Mutating a minibinder against an Smr domain-containing protein

The target is an Smr domain-containing protein from unclassified Chloroflexota.

Target sequence: MRRKQRSKTLPSVIRTGIYSSESAGLELDLHRLTIDEALPKVDQFLYDAYVSRVYSVRIVHGKGTGVLRSAVRGYLPQHHLVKSFRLAGREEGGVGVTIVKLVDK

Starting binder: SNEYAALKTKFLNAPESEKDPIYLQILKALNAANEALEGGGEVSPEEQALIEDLVPLAVDYYIRRKAQ

A model of the two together, with the target as the first chain:
């Protein structure tokens, strides 16, 4: 009983949506982080999402901070779990958000 | 003067073994620019282009260090 499948607790993360760095939810918020703080958190977030079988996630980097957006989006193509990524559409949070698709399986 | 241009030149010209302190200077400059822009500050189009040049250098160096 002590050892639970962690993937079964994922629904609460999915339902809550926005999260700043604690879990493999749908969204990681990088507000007010420096580049050297943000990149390791992206790493952990993508790994946690992958092991939780969440293959579409959101990274919030902001639109007025071009620098953080550029750093994150420059990093993503070199991450082994990333299949593709795009800026969010207007209904999805706009250009302050990057949507990341992970490799599945 | 162009702090960003000087950092770029210094970083590109340094041997790889000497890049750590320059990388930290680049990070400091980029993080300061990010904070200023978040606060509603402005940079010239020339400074914006130089910042955009530095970002991939910092990211690529981060990746190379991780791979060690």
């Amino acid at each position: 009983m002590r050892r639970k499948q962690r993937s079964k607790t994922l629904p609460s993360v999915i339902r809550t949506g926005i999260y700043s760095s604690e879990s493999a939810g749908l969204e990681l918020d990088l507000h007010r982080l420096t580049i050297d703080e943000a990149l390791p958190k992206v790493d952990q977030f993508l790994y946690d999402a992958y092991v939780s079988r969440v293959y579409s996630v959101r990274i919030v980097h902001g639109k007025g901070t071009g620098v953080l957006r550029s750093a994150v989006r420059g990093y993503l193509p070199q991450h082994h779990l990333v299949k593709s990524f795009r800026l969010a559409g207007r209904e999805e949070g706009g250009v302050g958000v990057t949507i990341v698709k992970l490799v599945d399986k | 003067s162009n702090e960003y241009a000087a950092l770029k030149t210094k970083f590109l010209n340094a041997p790889e073994s000497e890049k750590d302190p320059i990388y930290l200077q680049i990070l400091k400059a980029l993080n300061a620019a990010n904070e200023a822009l978040e606060g509603g500050g402005e940079v010239s189009p020339e400074e914006q282009a130089l910042i955009e040049d530095l970002v991939p250098l910092a990211v690529d160096y981060y990746i190379r260090r991780k791979a060690q």

All structures and binding outcomes described here come from computed predictions, and none has been measured.

Introduced into the starting design, N34V produces a predicted loss in binding and is not kept. N34, in the binder's second helix, rests against target V67, and valine does the same. A greasy neighbor might seem to invite a greasy partner, but valine gains no contact and gives up an amide that could suit the nearby target backbone.

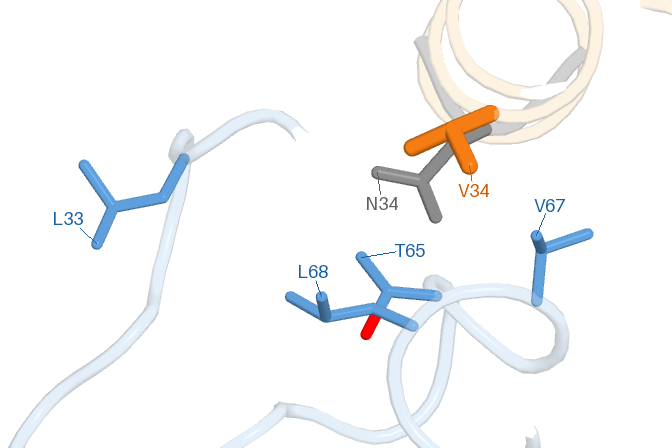
Binder mutation N34V beside target L33, T65, V67 and L68, with the old side chain in gray, the new one in orange and target residues in blue. The close-ups each come from a single predicted structure, whose polar contacts are dashed; the text follows the consensus of the predictions, so the two can differ.

Looking at V55E with Y62L, the predicted verdict is strongly unfavorable, and both are dropped. In the binder's third helix, V55 sits against target S70 and A71, while Y62 covers target L39, P40 and Y75. The variant cannot be placed on the target with confidence, so its contacts are unknown. A charge at a snug site and the loss of a broad ring could each be costly.

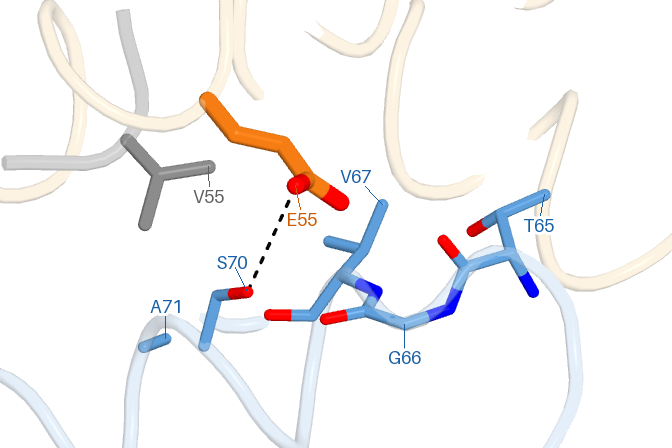
Binder mutation V55E with target T65, G66, V67, S70 and A71.

Predicted affinity for N31Q with K66Y is compromised, so the starting design stays. Binder N31, in the second helix, touches target T34 and hydrogen bonds to D36 and the backbone of I35. The longer glutamine keeps only the T34 contact. In the third helix, K66 forms a salt bridge with target D43 and a hydrogen bond with Y75, whereas tyrosine finds no lasting partner. Binder N34 also leaves target V67. With polar contacts lost at both mutated sites, neither can be singled out.

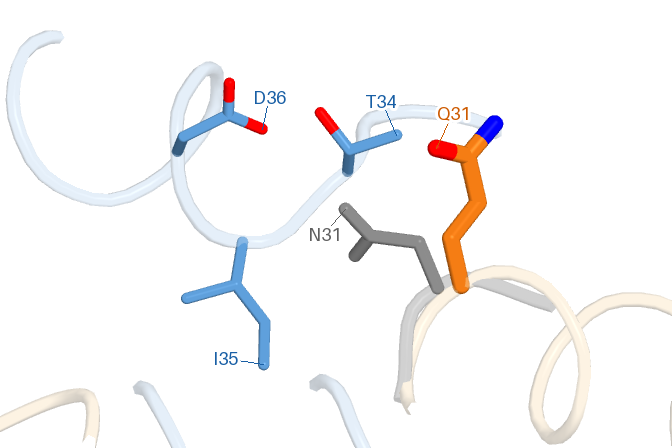
Binder mutation N31Q with target T34, I35 and D36.

Together, P21A and N34Q produce essentially no net change in predicted binding, and neither is adopted. Binder position 21, in the second helix, has no stable contact with the target as either residue. Q34 keeps the contact with target V67, adds one with L68 and hydrogen bonds to the backbone of L33 and L68. An amide appears acceptable here, although the extra contacts bring no evident gain.

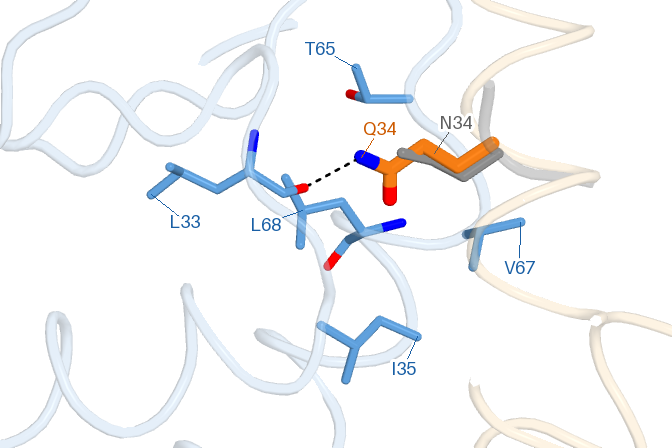
Binder mutation N34Q with target L33, I35, T65, V67 and L68.

For D60Q, the computed verdict is neutral, and aspartate stays. D60, in the binder's third helix, hydrogen bonds to target Q78, while glutamine loses that bond and only grazes G74. Either the bond is worth little, or removing the negative charge makes up for its loss.

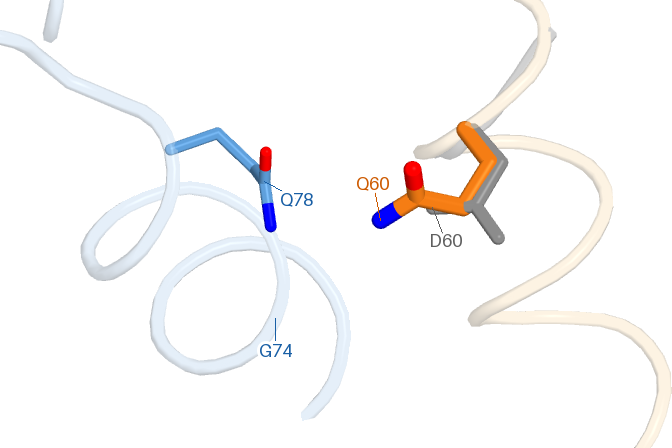
Binder mutation D60Q with target G74 and Q78.

Affinity is predicted to fall with V55T, which is discarded. Threonine has nearly the shape of valine and still lies against target S70 and A71, and binder L30 even picks up a contact with target V67. The likely cost is chemical: a hydroxyl replaces a methyl group and is partly shielded from water without gaining a hydrogen bond to the target.

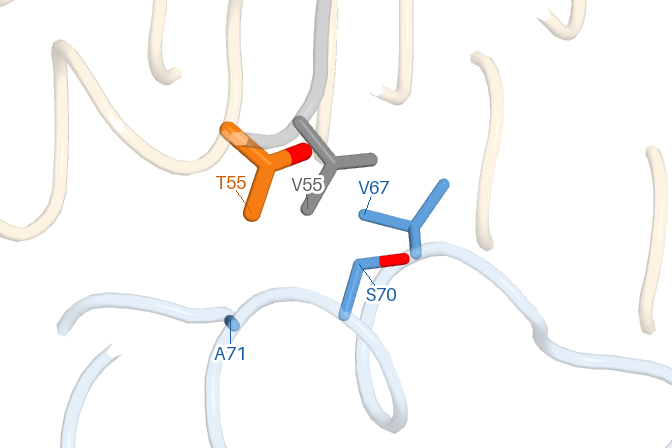
Binder mutation V55T with target V67, S70 and A71.

Introducing L37Y and I63Q produces a loss in modelled binding, and the pair is set aside. Binder L37, in the second helix, has no consistent target contact, but tyrosine reaches the target loop at G64 and T65. In the third helix, I63 lies against target Y75 and Q78. Glutamine stays against Q78 and trades the nonpolar contact with Y75 for a hydrogen bond. These new contacts do not explain the loss or show which mutation causes it.

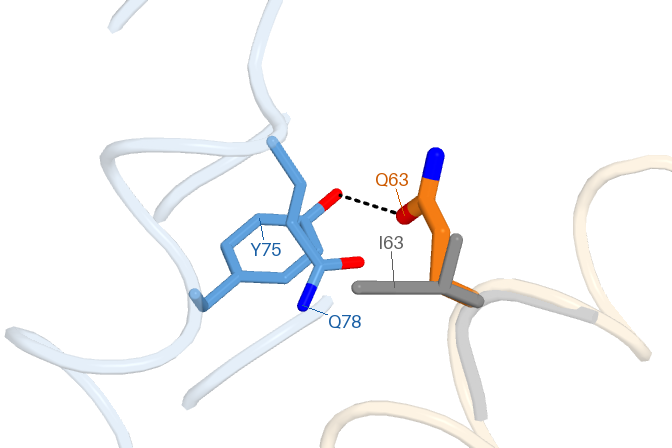
Binder mutation I63Q with target Y75 and Q78.

The predicted verdict on D60S with Y62L is unfavorable, so neither is retained. Serine loses the hydrogen bond to target Q78. Leucine only brushes target L39, where tyrosine spans L39, P40 and Y75. A new hydrogen bond from binder E38 to the backbone of target R32 does not rescue the variant. Since D60Q gives up the Q78 bond at no apparent cost, the missing ring is the likelier cause, though it is not tested alone here.

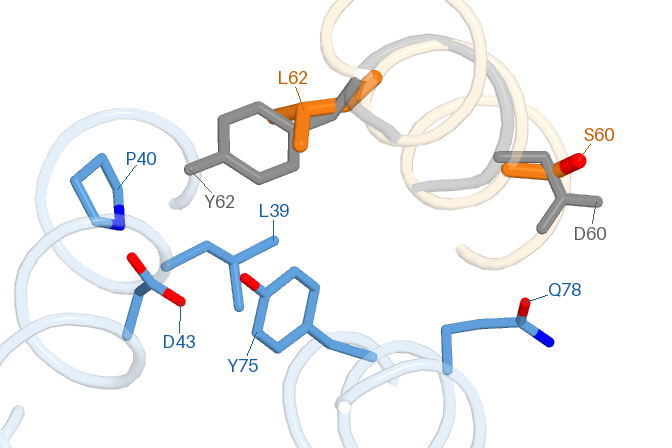
Binder mutations Y62L and D60S with target L39, P40, D43, Y75 and Q78.

Predicted affinity for L30G is compromised, and leucine remains. L30, in the binder's second helix, presses against target I35, while glycine makes only glancing contact with I35 and V67. Removing the side chain probably leaves a hydrophobic patch poorly covered, and the flexibility of glycine may also weaken the helix.

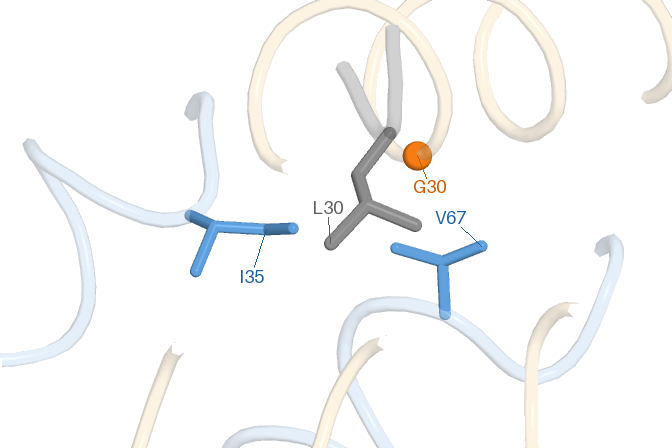
Binder mutation L30G with target I35 and V67.

N31D combined with I63L produces a large loss in predicted binding, and both are rejected. Binder D31 still touches target T34 and bonds to the backbone of I35, but the hydrogen bond to D36 is gone. Asparagine can donate a hydrogen bond to that carboxylate, whereas a charged aspartate cannot and would repel it. L63 keeps the contacts with target Y75 and Q78. The chemistry points toward N31D, but a contribution from I63L cannot be excluded.

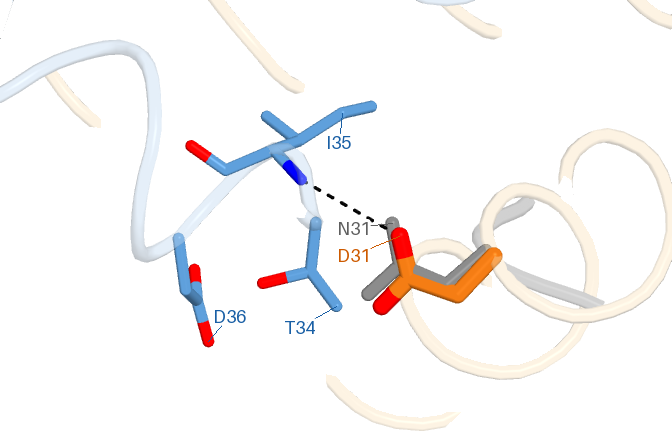
Binder mutation N31D with target T34, I35 and D36.

Looking at Y62R, the computed verdict is strongly unfavorable, and tyrosine is kept. Arginine still lies along target L39 and P40 but loses Y75, while binder E38 again bonds to the backbone of target R32. This single mutation shows that position 62 matters in its own right. A flexible, charged side chain seems a poor substitute for an aromatic ring on this largely nonpolar patch.

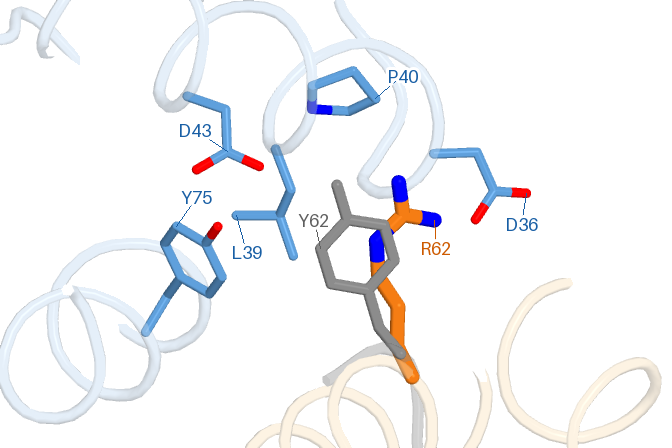
Binder mutation Y62R with target D36, L39, P40, D43 and Y75.

Predicted affinity for T9D with D60N is improved, and this variant becomes the best design so far. Position 9, in the binder's first helix, makes no sustained target contact before or after. N60 keeps the hydrogen bond to target Q78 while shedding the charge. Elsewhere, binder L30 gains contact with target V67, and binder N34 bonds to the backbone of target L68. A neutral side chain that retains the Q78 bond may be the advantage, but T9D could act indirectly, and both are carried forward.

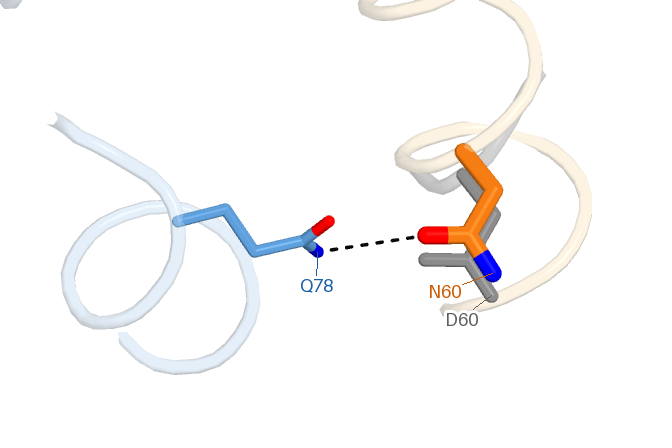
Binder mutation D60N with target Q78.

Introduced into this new best design, N34I and I63W produce a large predicted loss in binding, and neither is kept. Binder N34 now hydrogen bonds to the backbone of target V67 and L68. Isoleucine cannot do so with its side chain and simply sits against I35 and V67. W63 extends beyond target Y75 and Q78 to H79, and binder Y62 loses a hydrogen bond it makes to target D43 in the best design so far. The missing amide echoes N34V, but the bulky tryptophan may also disturb its neighbor.

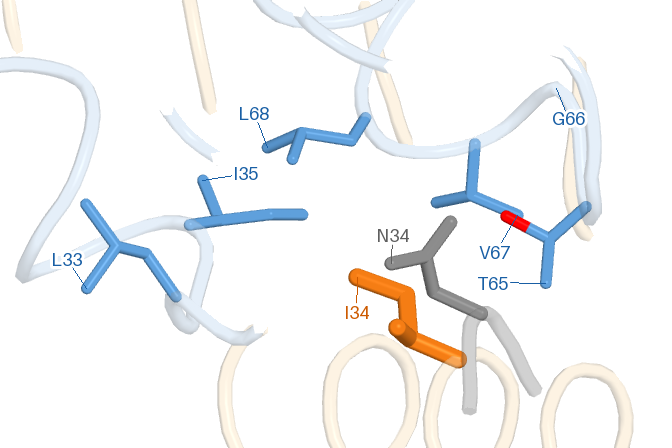
Binder mutation N34I with target L33, I35, T65, G66, V67 and L68.

For L27Q, the predicted verdict is unfavorable, and the mutation is dropped. L27, in the binder's second helix, leans on target I35 and D36. Glutamine keeps those contacts and adds hydrogen bonds to the backbone of both. Binder Y23 also engages target D36, and binder N34 bonds to the backbone of target T65. However, binder L30 comes off I35, and binder N31 loses its bonds to I35 and D36. The new contacts seem to displace a better arrangement.

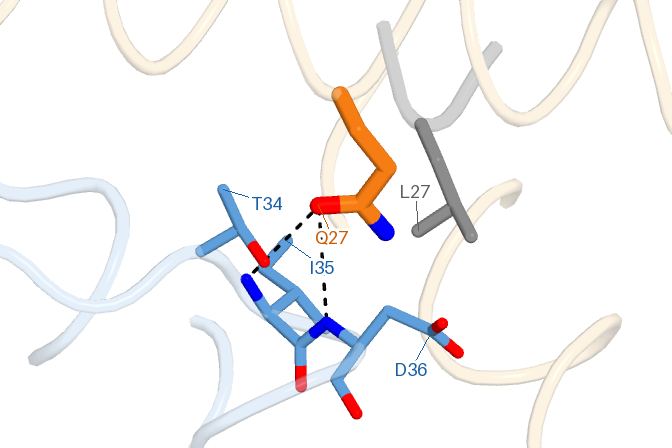
Binder mutation L27Q with target T34, I35 and D36.

Affinity is predicted to suffer with L37Y alone, so leucine stays. Binder L37 only skims target T65 and V67, whereas tyrosine settles against G64 and T65. Binder Q48 gains a bond to the backbone of target T65, and binder V55 reaches target V67. As with L27Q, though, L30 loses target I35 and N31 loses its bonds to I35 and D36. Fitting a large ring against the loop may shift the second helix away from more valuable contacts.

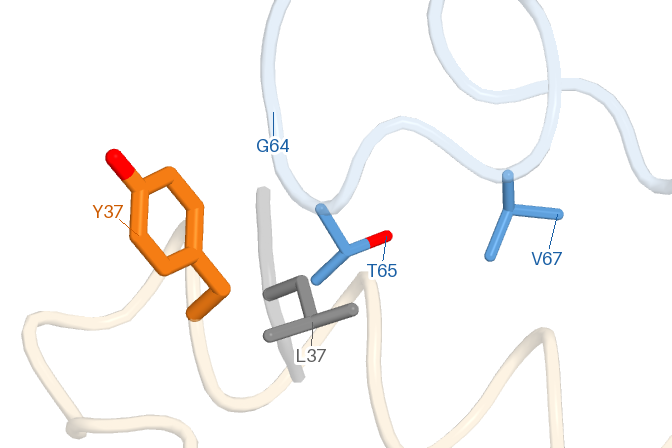
Binder mutation L37Y with target G64, T65 and V67.

Added to the best design so far, I63E produces about no net change in predicted binding and is not taken up. Glutamate stays against target Y75 but loses Q78. Tolerance of a charge suggests that this position is partly exposed, so the side chain's nonpolar stem can touch the ring while its tip stays in water.

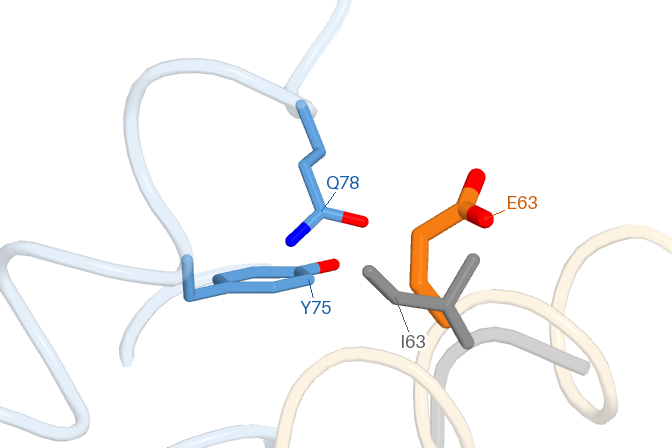
Binder mutation I63E with target Y75 and Q78.

Tried again, now alongside D9 and N60, Y62R receives a strongly unfavorable predicted verdict and is discarded. Tyrosine covers target L39, P40 and Y75 and hydrogen bonds to D43. Arginine forms a salt bridge with D43 but keeps only L39 of the other partners. Binder L30 also loses target V67, N34 loses its bond to the L68 backbone, and K66 no longer presses against D43. Even a well-matched charge apparently cannot replace the ring's coverage.

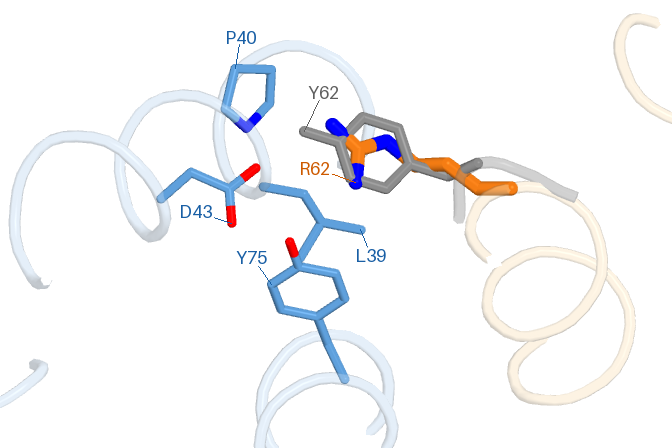
Binder mutation Y62R with target L39, P40, D43 and Y75.

Predicted affinity for I63V is improved, making this variant the best design so far. Valine is one carbon smaller than isoleucine and touches the same target residues, Y75 and Q78. The gain belongs to this mutation, but the contacts do not explain it. One possibility is that a compact side chain lets the third helix sit more comfortably.

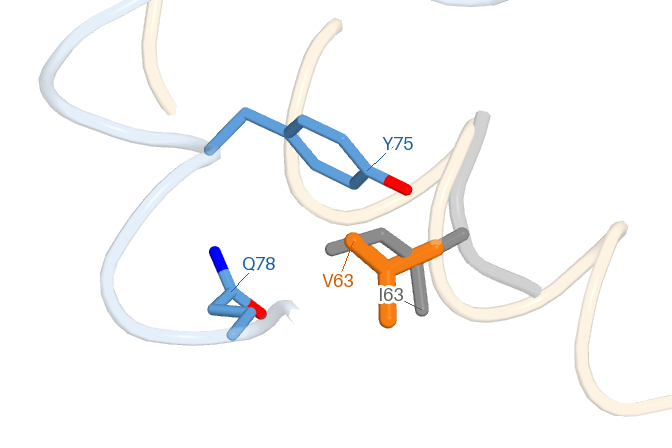
Binder mutation I63V with target Y75 and Q78.

Introduced into the design carrying V63, L27F produces a loss in predicted binding and is not kept. Phenylalanine meets target I35 and D36 just as leucine does, so the contacts offer no clear reason. Taken with L27Q, the result suggests that the site prefers both the nonpolar character and the shape of leucine.

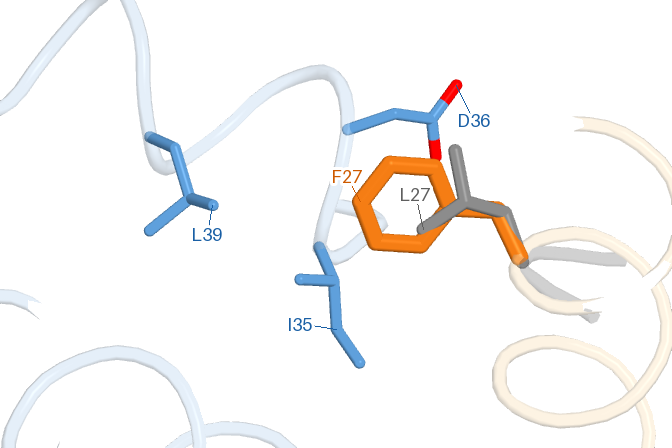
Binder mutation L27F with target I35, D36 and L39.

The best design overall carries T9D, D60N and I63V. It is predicted to bind far better than the starting design, and its interface is modelled with confidence.

Final binder: SNEYAALKDKFLNAPESEKDPIYLQILKALNAANEALEGGGEVSPEEQALIEDLVPLAVNYYVRRKAQ

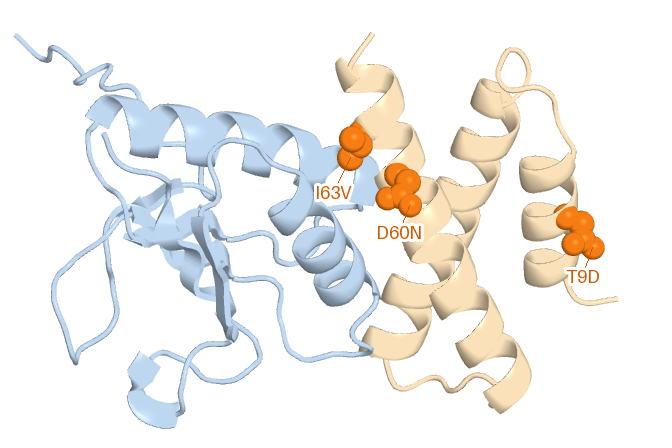
The whole final complex, with the target in pale blue, the binder in pale orange and the side chains that differ from the start as orange spheres.

For this target, the predictions favor a binder that meets it with the second and third helices. On the second, they favor leucines at 27 and 30 against target I35, and asparagine at 31 to hydrogen bond with target D36 and the I35 backbone. Position 34 seems to want an amide that can touch target V67 while bonding nearby, to T65 in the final design. Leucine is preferred to tyrosine at 37, beside the same target loop.

On the third helix, the clearest predicted preference is for tyrosine at 62, covering target L39, P40 and Y75 and bonding to D43. Small nonpolar side chains suit the surface around it: valine at 55 against target S70 and A71, valine at 63 against Y75 and Q78, and the untested V59 against A71 and Y75. N60 bonds to target Q78 and K66 pairs with target D43, although the evidence for each comes from paired mutations.

The predictions argue against arginine at 62, a polar group at 55, glycine at 30, valine at 34, glutamine or phenylalanine at 27, and tyrosine at 37. Less directly, they discourage shrinking Y62 or placing a negative charge at 31, opposite target D36. New contacts are a poor bargain when they cost the fit around target I35 and D36 or the aromatic coverage of L39, P40 and Y75.